A surface that mixes nonpolar and charged residues poses a chemical problem: a binder must cover the greasy parts without burying charges that lack a partner. The site considered here, formed by helices and loops of the UPF0235 protein Shel_02050 from Slackia heliotrinireducens, is such a surface.

Target sequence: MISDTLGPMSSDVTQIPIHATPKAQRNAVAGVKADDTGRLEVQVRVTVAPEGGKANKAVCETLAKAIGVSKSKVSIVRGETSRHKMAQVEAPSADIEAWMDGLPRL

Starting nanobody: DVQLQASGGGSVQAGGSLRLSCVASQNVSSFPVIGWYRQVPGSQRERVALIGSDVINYAGSVEGRFTISRDNAKNSIYLQMNNLKPEDSAVYYCRAYKGRLYWGQGTQVTVSS

All structures and binding changes described here are computational predictions, not experimental observations. Numbering is sequential along each chain and follows no antibody scheme. Replaced residues always belong to the binder, and their contact partners to the target. Each trial starts from the incumbent, the best design so far.

Trial 1 makes Gly99Asn and Leu101Phe in CDR3. Gly99 grazes target Ile67, Gly68 and Asp95, while Leu101 rests on Ala94, Asp95 and Ala98. With this pair, the binder is predicted to grip far worse. No reliable pose emerges, possibly because the loop cannot accommodate the added bulk.

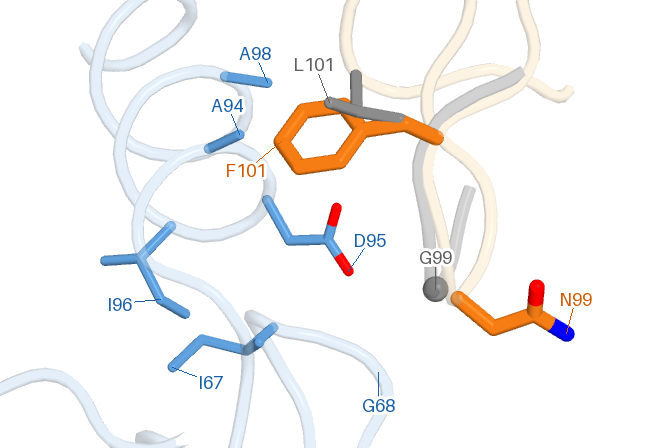
Leu101Phe and Gly99Asn near target Ile67, Asp95 and Ala98, overlaid on the earlier pose, with old side chains gray, new ones orange and target residues blue. Only one of the repeated predictions is pictured each time, with dashes for its possible hydrogen bonds; the text counts only contacts that most of the models share.

Trial 2 combines Val55Gln in CDR2 with Tyr97Glu and Arg100Leu in CDR3. Val55 contacts target Pro104, and Arg100 brushes Asp95. Tyr97 hydrogen-bonds to the Ile67 backbone and lies against Asp95, Ala98 and Trp99. Predicted binding worsens sharply, leaving the pose uncertain. A likely contributor is the exchange of an aromatic ring for a negative charge beside target Asp95.

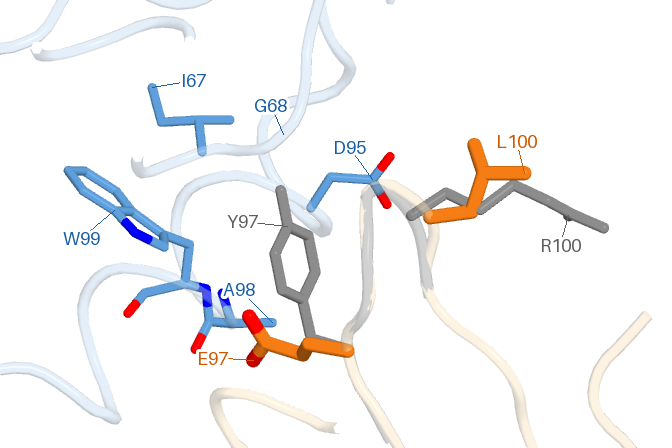
Tyr97Glu and Arg100Leu on the earlier pose, near target Ile67, Asp95 and Trp99.

Trial 3 introduces Val33His in CDR1, Gly52His in CDR2 and Leu101Asn. Val33 sits against target Gly102, which Gly52 skims, and Leu101 covers Ala94, Asp95 and Ala98. As long as these are included, the binder is expected to fall far below the incumbent. Its placement is unresolved, but the histidines may crowd a close approach.

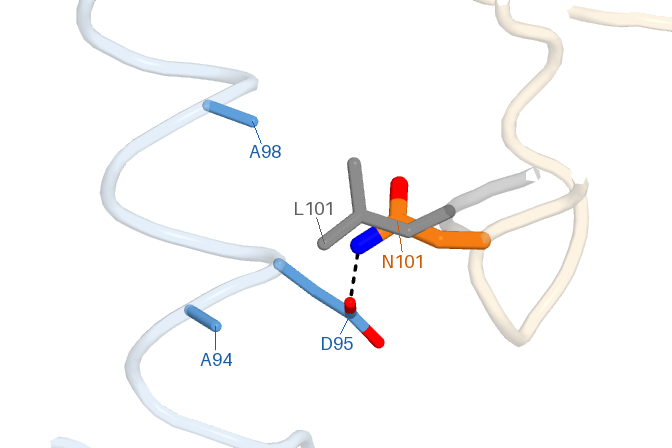
Leu101Asn beside target Ala94, Asp95 and Ala98.

Trial 4 makes Leu50Ala and Val55Ser in CDR2, where the old residues contact target Asp101 and Pro104, respectively. With both, the modelled grip is better, and this design becomes the incumbent. Both contacts persist, and Ser55 adds a hydrogen bond to the Gly102 backbone. Binder Val33 and framework Arg47 now reach target Asp101, the arginine through a salt bridge. The smaller alanine may make room for this pairing, although the two replacements are not tested separately.

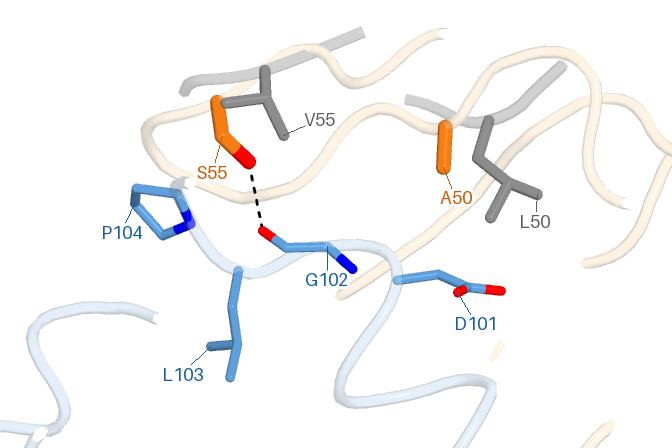
Val55Ser and Leu50Ala beside target Asp101, Gly102 and Pro104.

Trial 5 tests Arg95Lys and Tyr97Trp in CDR3. Arg95 contacts target Ala98 and forms a salt bridge with Asp101, while Tyr97 bonds to the Ile67 backbone. The computed consequence is much weaker binding, with no dependable pose. Both replacements preserve chemical class, but lysine's shorter reach or tryptophan's larger ring and missing hydroxyl may spoil the fit.

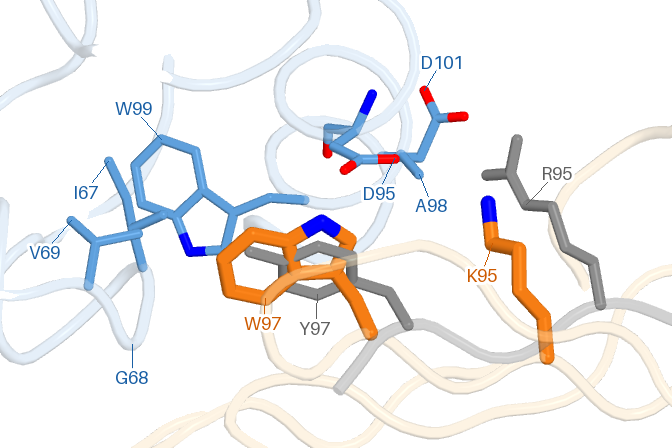
Tyr97Trp and Arg95Lys beside target Ile67, Ala98, Trp99 and Asp101.

Trial 6 pairs Asn57Thr in CDR2 with Arg95Asn. Asn57 hydrogen-bonds to the backbone of target Asp101 and Leu103 and contacts Arg105, while Arg95 pairs with the Asp101 side chain. Carrying both, the binder is predicted to outbind the incumbent, and succeeds it. Thr57 makes only glancing contact, and Asn95 has no stable partner. In a shifted pose, binder framework Tyr37 trades its hydrogen bond to target Asp101 for one to Glu97 and meets Ala94. Binder Ser53 gains a backbone bond to Asp101, while Val33 leaves target Trp99 and Gly102. These mixed changes do not clearly explain the gain.

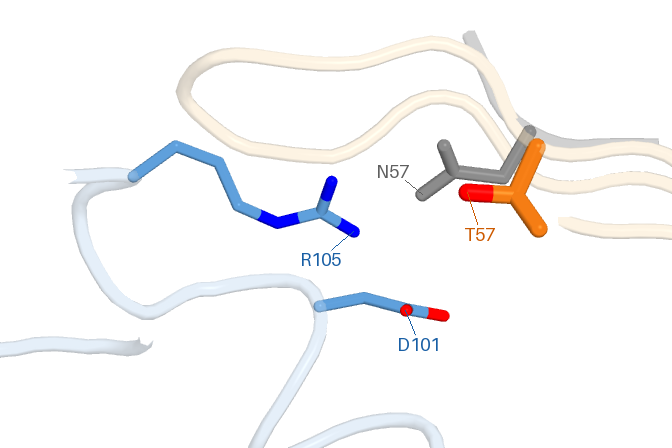
Asn57Thr near target Asp101 and Arg105, with the old binder overlaid on the new pose.

Trial 7 makes Pro32Ile in CDR1, Thr57Asn and Leu101Arg. Pro32 has no consistent contact, Thr57 grazes target Asp101 and Arg105, and Leu101 lies on Ala94 and Asp95. With these three, the predicted grip is better, and all are carried forward. Arg101 forms a salt bridge with target Asp101, rests on Ala98 and hydrogen-bonds through its backbone to Asp95. Asn57 recovers its backbone bonds, whereas Ile32 touches the target only lightly. The pose shifts again, returning binder Val33 to target Trp99 and Gly102, and binder Tyr37 to Asp101. Arginine plausibly suits this helix because its stem covers alanine while its tip meets a carboxylate, but its contribution is not isolated.

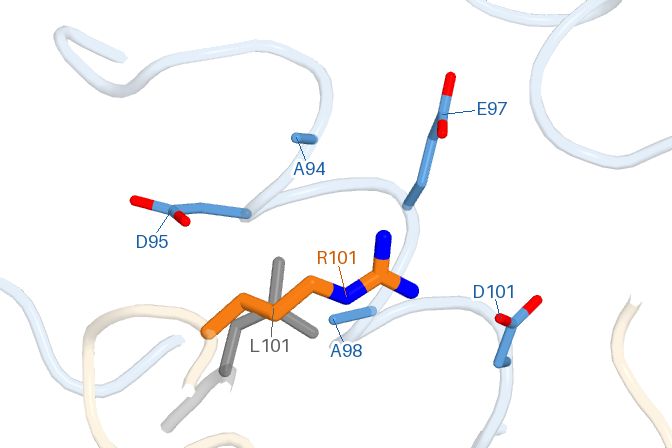
Leu101Arg beside target Asp95, Ala98 and Asp101.

Trial 8 introduces Gly52Ala, Tyr97Leu and Arg101Tyr. Gly52 skims target Gly102, Tyr97 bonds to Ile67, and Arg101 pairs with Asp101. Modelled binding worsens greatly, and no pose is trustworthy. Leucine lacks a hydroxyl and tyrosine lacks a positive charge, so both polar anchors are probably lost.

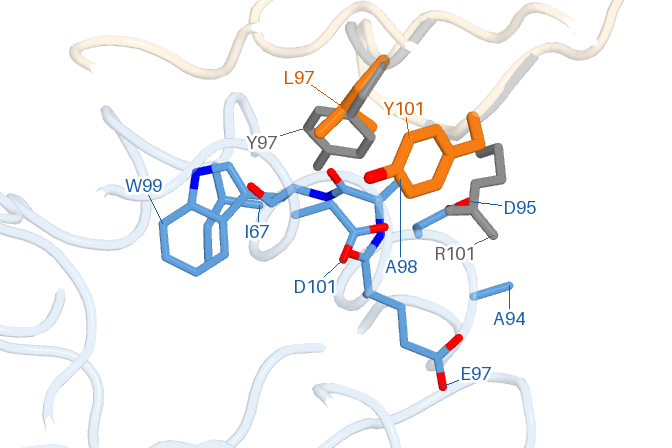
Arg101Tyr and Tyr97Leu on the earlier pose, near target Ile67, Trp99 and Asp101.

Trial 9 combines Val33Phe, Asp54Leu and Asn57Tyr. Val33 contacts target Trp99 and Gly102, Asp54 in CDR2 brushes Pro104, and Asn57 bonds to Asp101 and Leu103. While it carries these, the binder is expected to trail the incumbent badly. The pose is undetermined, and the aromatic rings may be too large for positions so near the target backbone.

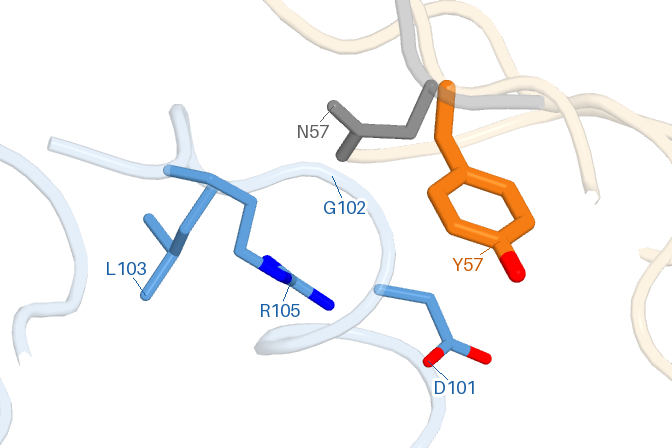
Asn57Tyr on the earlier pose, near target Asp101, Leu103 and Arg105.

Trial 10 makes Tyr97Arg and Arg101Leu, replacing the ring against target Ile67 and Trp99 and the charge paired with Asp101. With them, the computed grip is far worse. In a different pose, Arg97 retains only the Trp99 contact, and Leu101 lies on Asp95 and Ala98 without a salt bridge. Packing alone appears not to make up for the lost polar bonds.

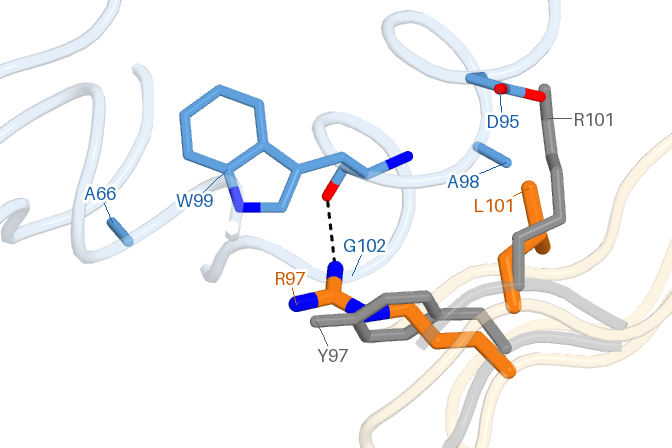
Tyr97Arg and Arg101Leu near target Asp95, Ala98 and Trp99, with the old binder overlaid on the new pose.

Trial 11 tests Ile32His, Val33Ser and Asn57Val. Ile32 grazes target Ala66 through Gly68 and Trp99, Val33 covers Trp99 and Gly102, and Asn57 bonds to Asp101 and Leu103. Predicted binding deteriorates steeply. The pose shifts, and His32 and Ser33 hydrogen-bond to the backbone of target Trp99 and Ala98, respectively, while binder Arg47 gains a salt bridge to Asp101. However, Val57 scarcely reaches the target, and binder Ser55 switches its bond from Gly102 to Asp101. The new bonds may not repay the cost of removing polar groups from water.

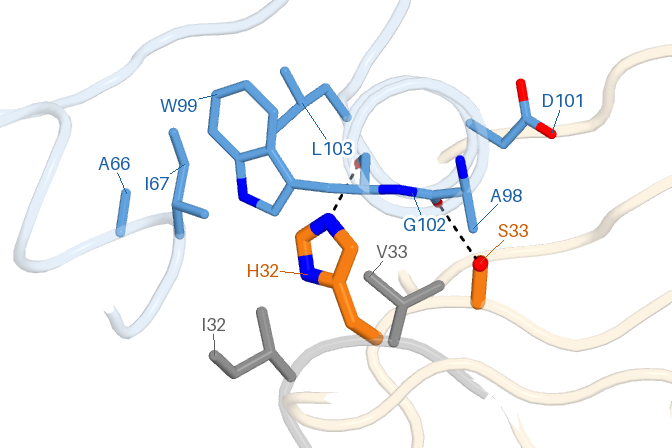
Ile32His and Val33Ser beside target Ala98, Trp99, Asp101 and Gly102.

Trial 12 introduces Val33Ser, Asn57Ile and Asn95Arg. Val33 rests on target Trp99 and Gly102, Asn57 holds the nearby backbone, and Asn95 brushes Ala98. As long as all three are present, the binder is predicted to underperform the incumbent by a wide margin, with no settled pose. Earlier incumbents accommodate Arg95, so the loss may reflect the other replacements or competition with binder Arg101.

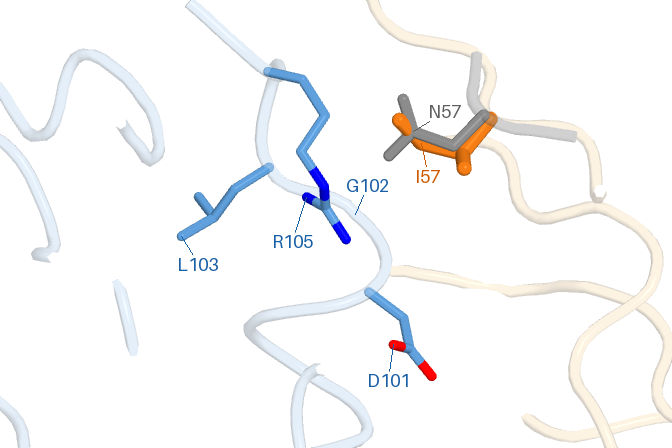
Asn57Ile on the earlier pose, near target Asp101, Gly102 and Leu103.

Trial 13 pairs Gly99Asp with Arg101Asn. Gly99 lightly contacts target Ile67 through Val69 and Asp95, and Arg101 bridges to Asp101. With these replacements, the expected grip is much poorer, and the binder cannot be placed reliably. Adding a carboxylate while removing a cation probably disfavors approach to the acidic helix.

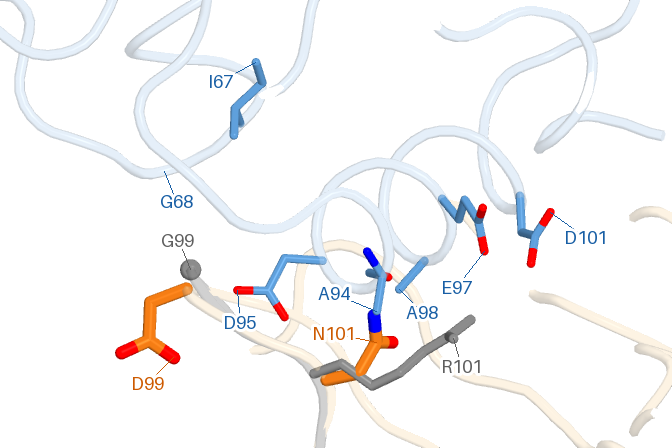
Arg101Asn and Gly99Asp on the earlier pose, near target Gly68, Asp95 and Asp101.

Trial 14 makes Tyr97Gly and Arg101Ser, at residues that together span target Ile67, Asp95, Ala98, Trp99 and Asp101. Computed binding falls heavily, without a credible pose. Such small residues presumably leave much of the CDR3 contact surface empty.

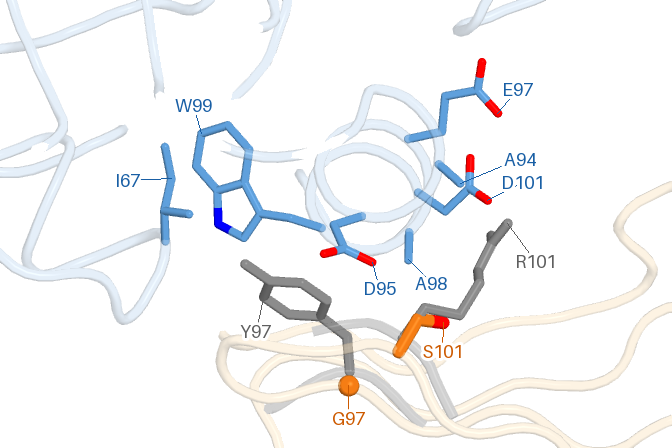
Arg101Ser and Tyr97Gly on the earlier pose, near target Ile67, Ala98 and Asp101.

Trial 15 tests Gly52Lys and Ser53Arg, at CDR2 positions that only skim target Gly102. Including both is predicted to leave the binder far behind the incumbent. No clear pose results, and the sparse original contacts do not explain the loss, though long cationic side chains could distort the loop.

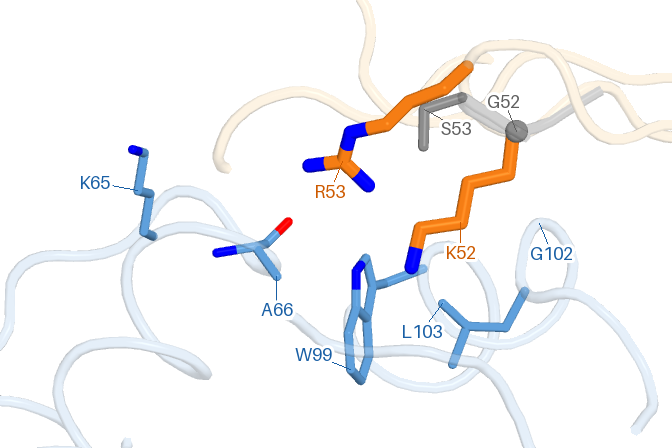
Gly52Lys and Ser53Arg on the earlier pose, near target Lys65, Gly102 and Leu103.

Trial 16 combines Gly52Ile, next to target Gly102, with Tyr97Asn, where the ring contacts Ile67, Asp95, Ala98 and Trp99. With both, the modelled grip is far weaker and the pose uncertain. Asparagine can hydrogen-bond but probably lacks tyrosine's reach and surface, while isoleucine may crowd CDR2.

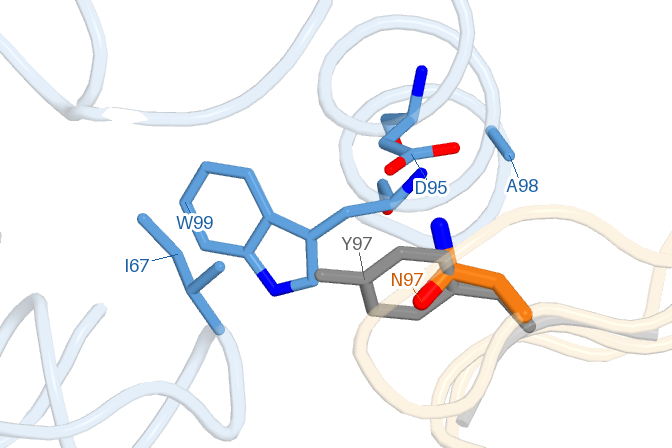
Tyr97Asn on the earlier pose, near target Ile67, Asp95, Ala98 and Trp99.

Trial 17 introduces Ile32Trp, Val33Met and Asn95Val. Ile32 and Asn95 lie loosely by target Ile67 and Ala98, respectively, and Val33 sits on Trp99 and Gly102. Predicted binding worsens severely, with no convincing placement. The extra hydrophobic bulk may exceed the space available to CDR1.

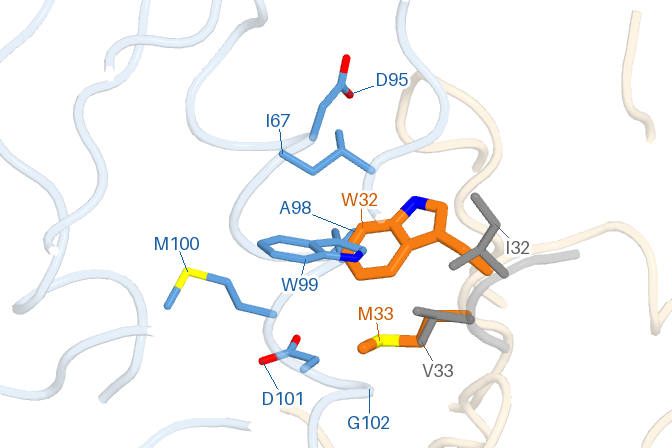
Ile32Trp and Val33Met on the earlier pose, near target Ile67, Trp99 and Gly102.

Trial 18 makes Gly99Ser and Arg100His. Both old residues brush target Asp95, and Gly99 also approaches Ile67 through Val69. As long as this pair is included, the binder is expected to fall far short of the incumbent. The pose is unresolved, but CDR3 may depend on glycine's flexibility or on arginine's charge near the acidic helix.

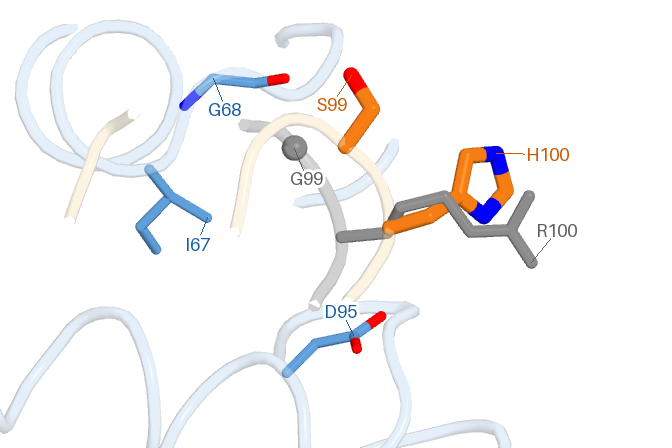
Gly99Ser and Arg100His on the earlier pose, near target Ile67, Gly68 and Asp95.

The best design overall comes from trial 7 and differs from the start by Pro32Ile, Leu50Ala, Val55Ser, Arg95Asn and Leu101Arg. It is predicted to bind far better than the starting nanobody, with moderate confidence in the modelled interface.

Final sequence: DVQLQASGGGSVQAGGSLRLSCVASQNVSSFIVIGWYRQVPGSQRERVAAIGSDSINYAGSVEGRFTISRDNAKNSIYLQMNNLKPEDSAVYYCNAYKGRRYWGQGTQVTVSS

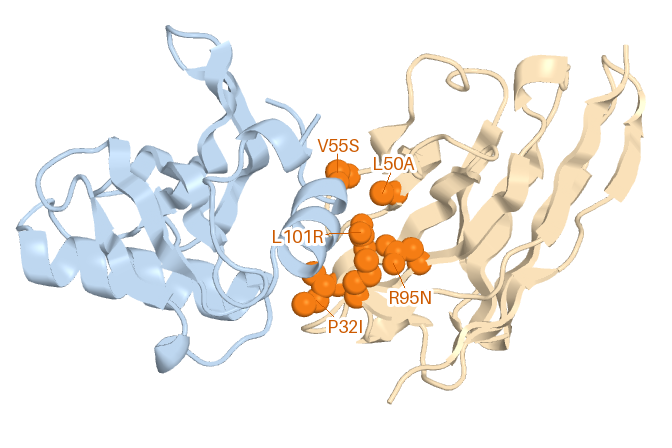
The final complex, with the target pale blue, the binder pale orange and side chains that differ from the start as orange spheres.

The predictions favor a binder that covers the nonpolar patch, hydrogen-bonds to exposed backbone and supplies partners for target Asp101. In CDR3, this means tyrosine at 97, against target Ile67, Ala98 and Trp99, and arginine at 101 for the salt bridge. In CDR2, it means a small residue at 50 and short polar ones, Ser55 and Asn57, to engage the target backbone from Asp101 to Leu103. A compact Val33 in CDR1 covers target Trp99 and Gly102, while framework Tyr37 and Arg47 also contact Asp101.

The predictions disfavor every variant that replaces binder Tyr97, Val33, Gly52 or Gly99, or removes Arg101 once it is present. Because replacements always come in groups, these preferences remain inferences. They argue against adding bulk where the loops approach the target closely, placing negative charge near its acidic helix, or assuming that a residue with little contact is free to change.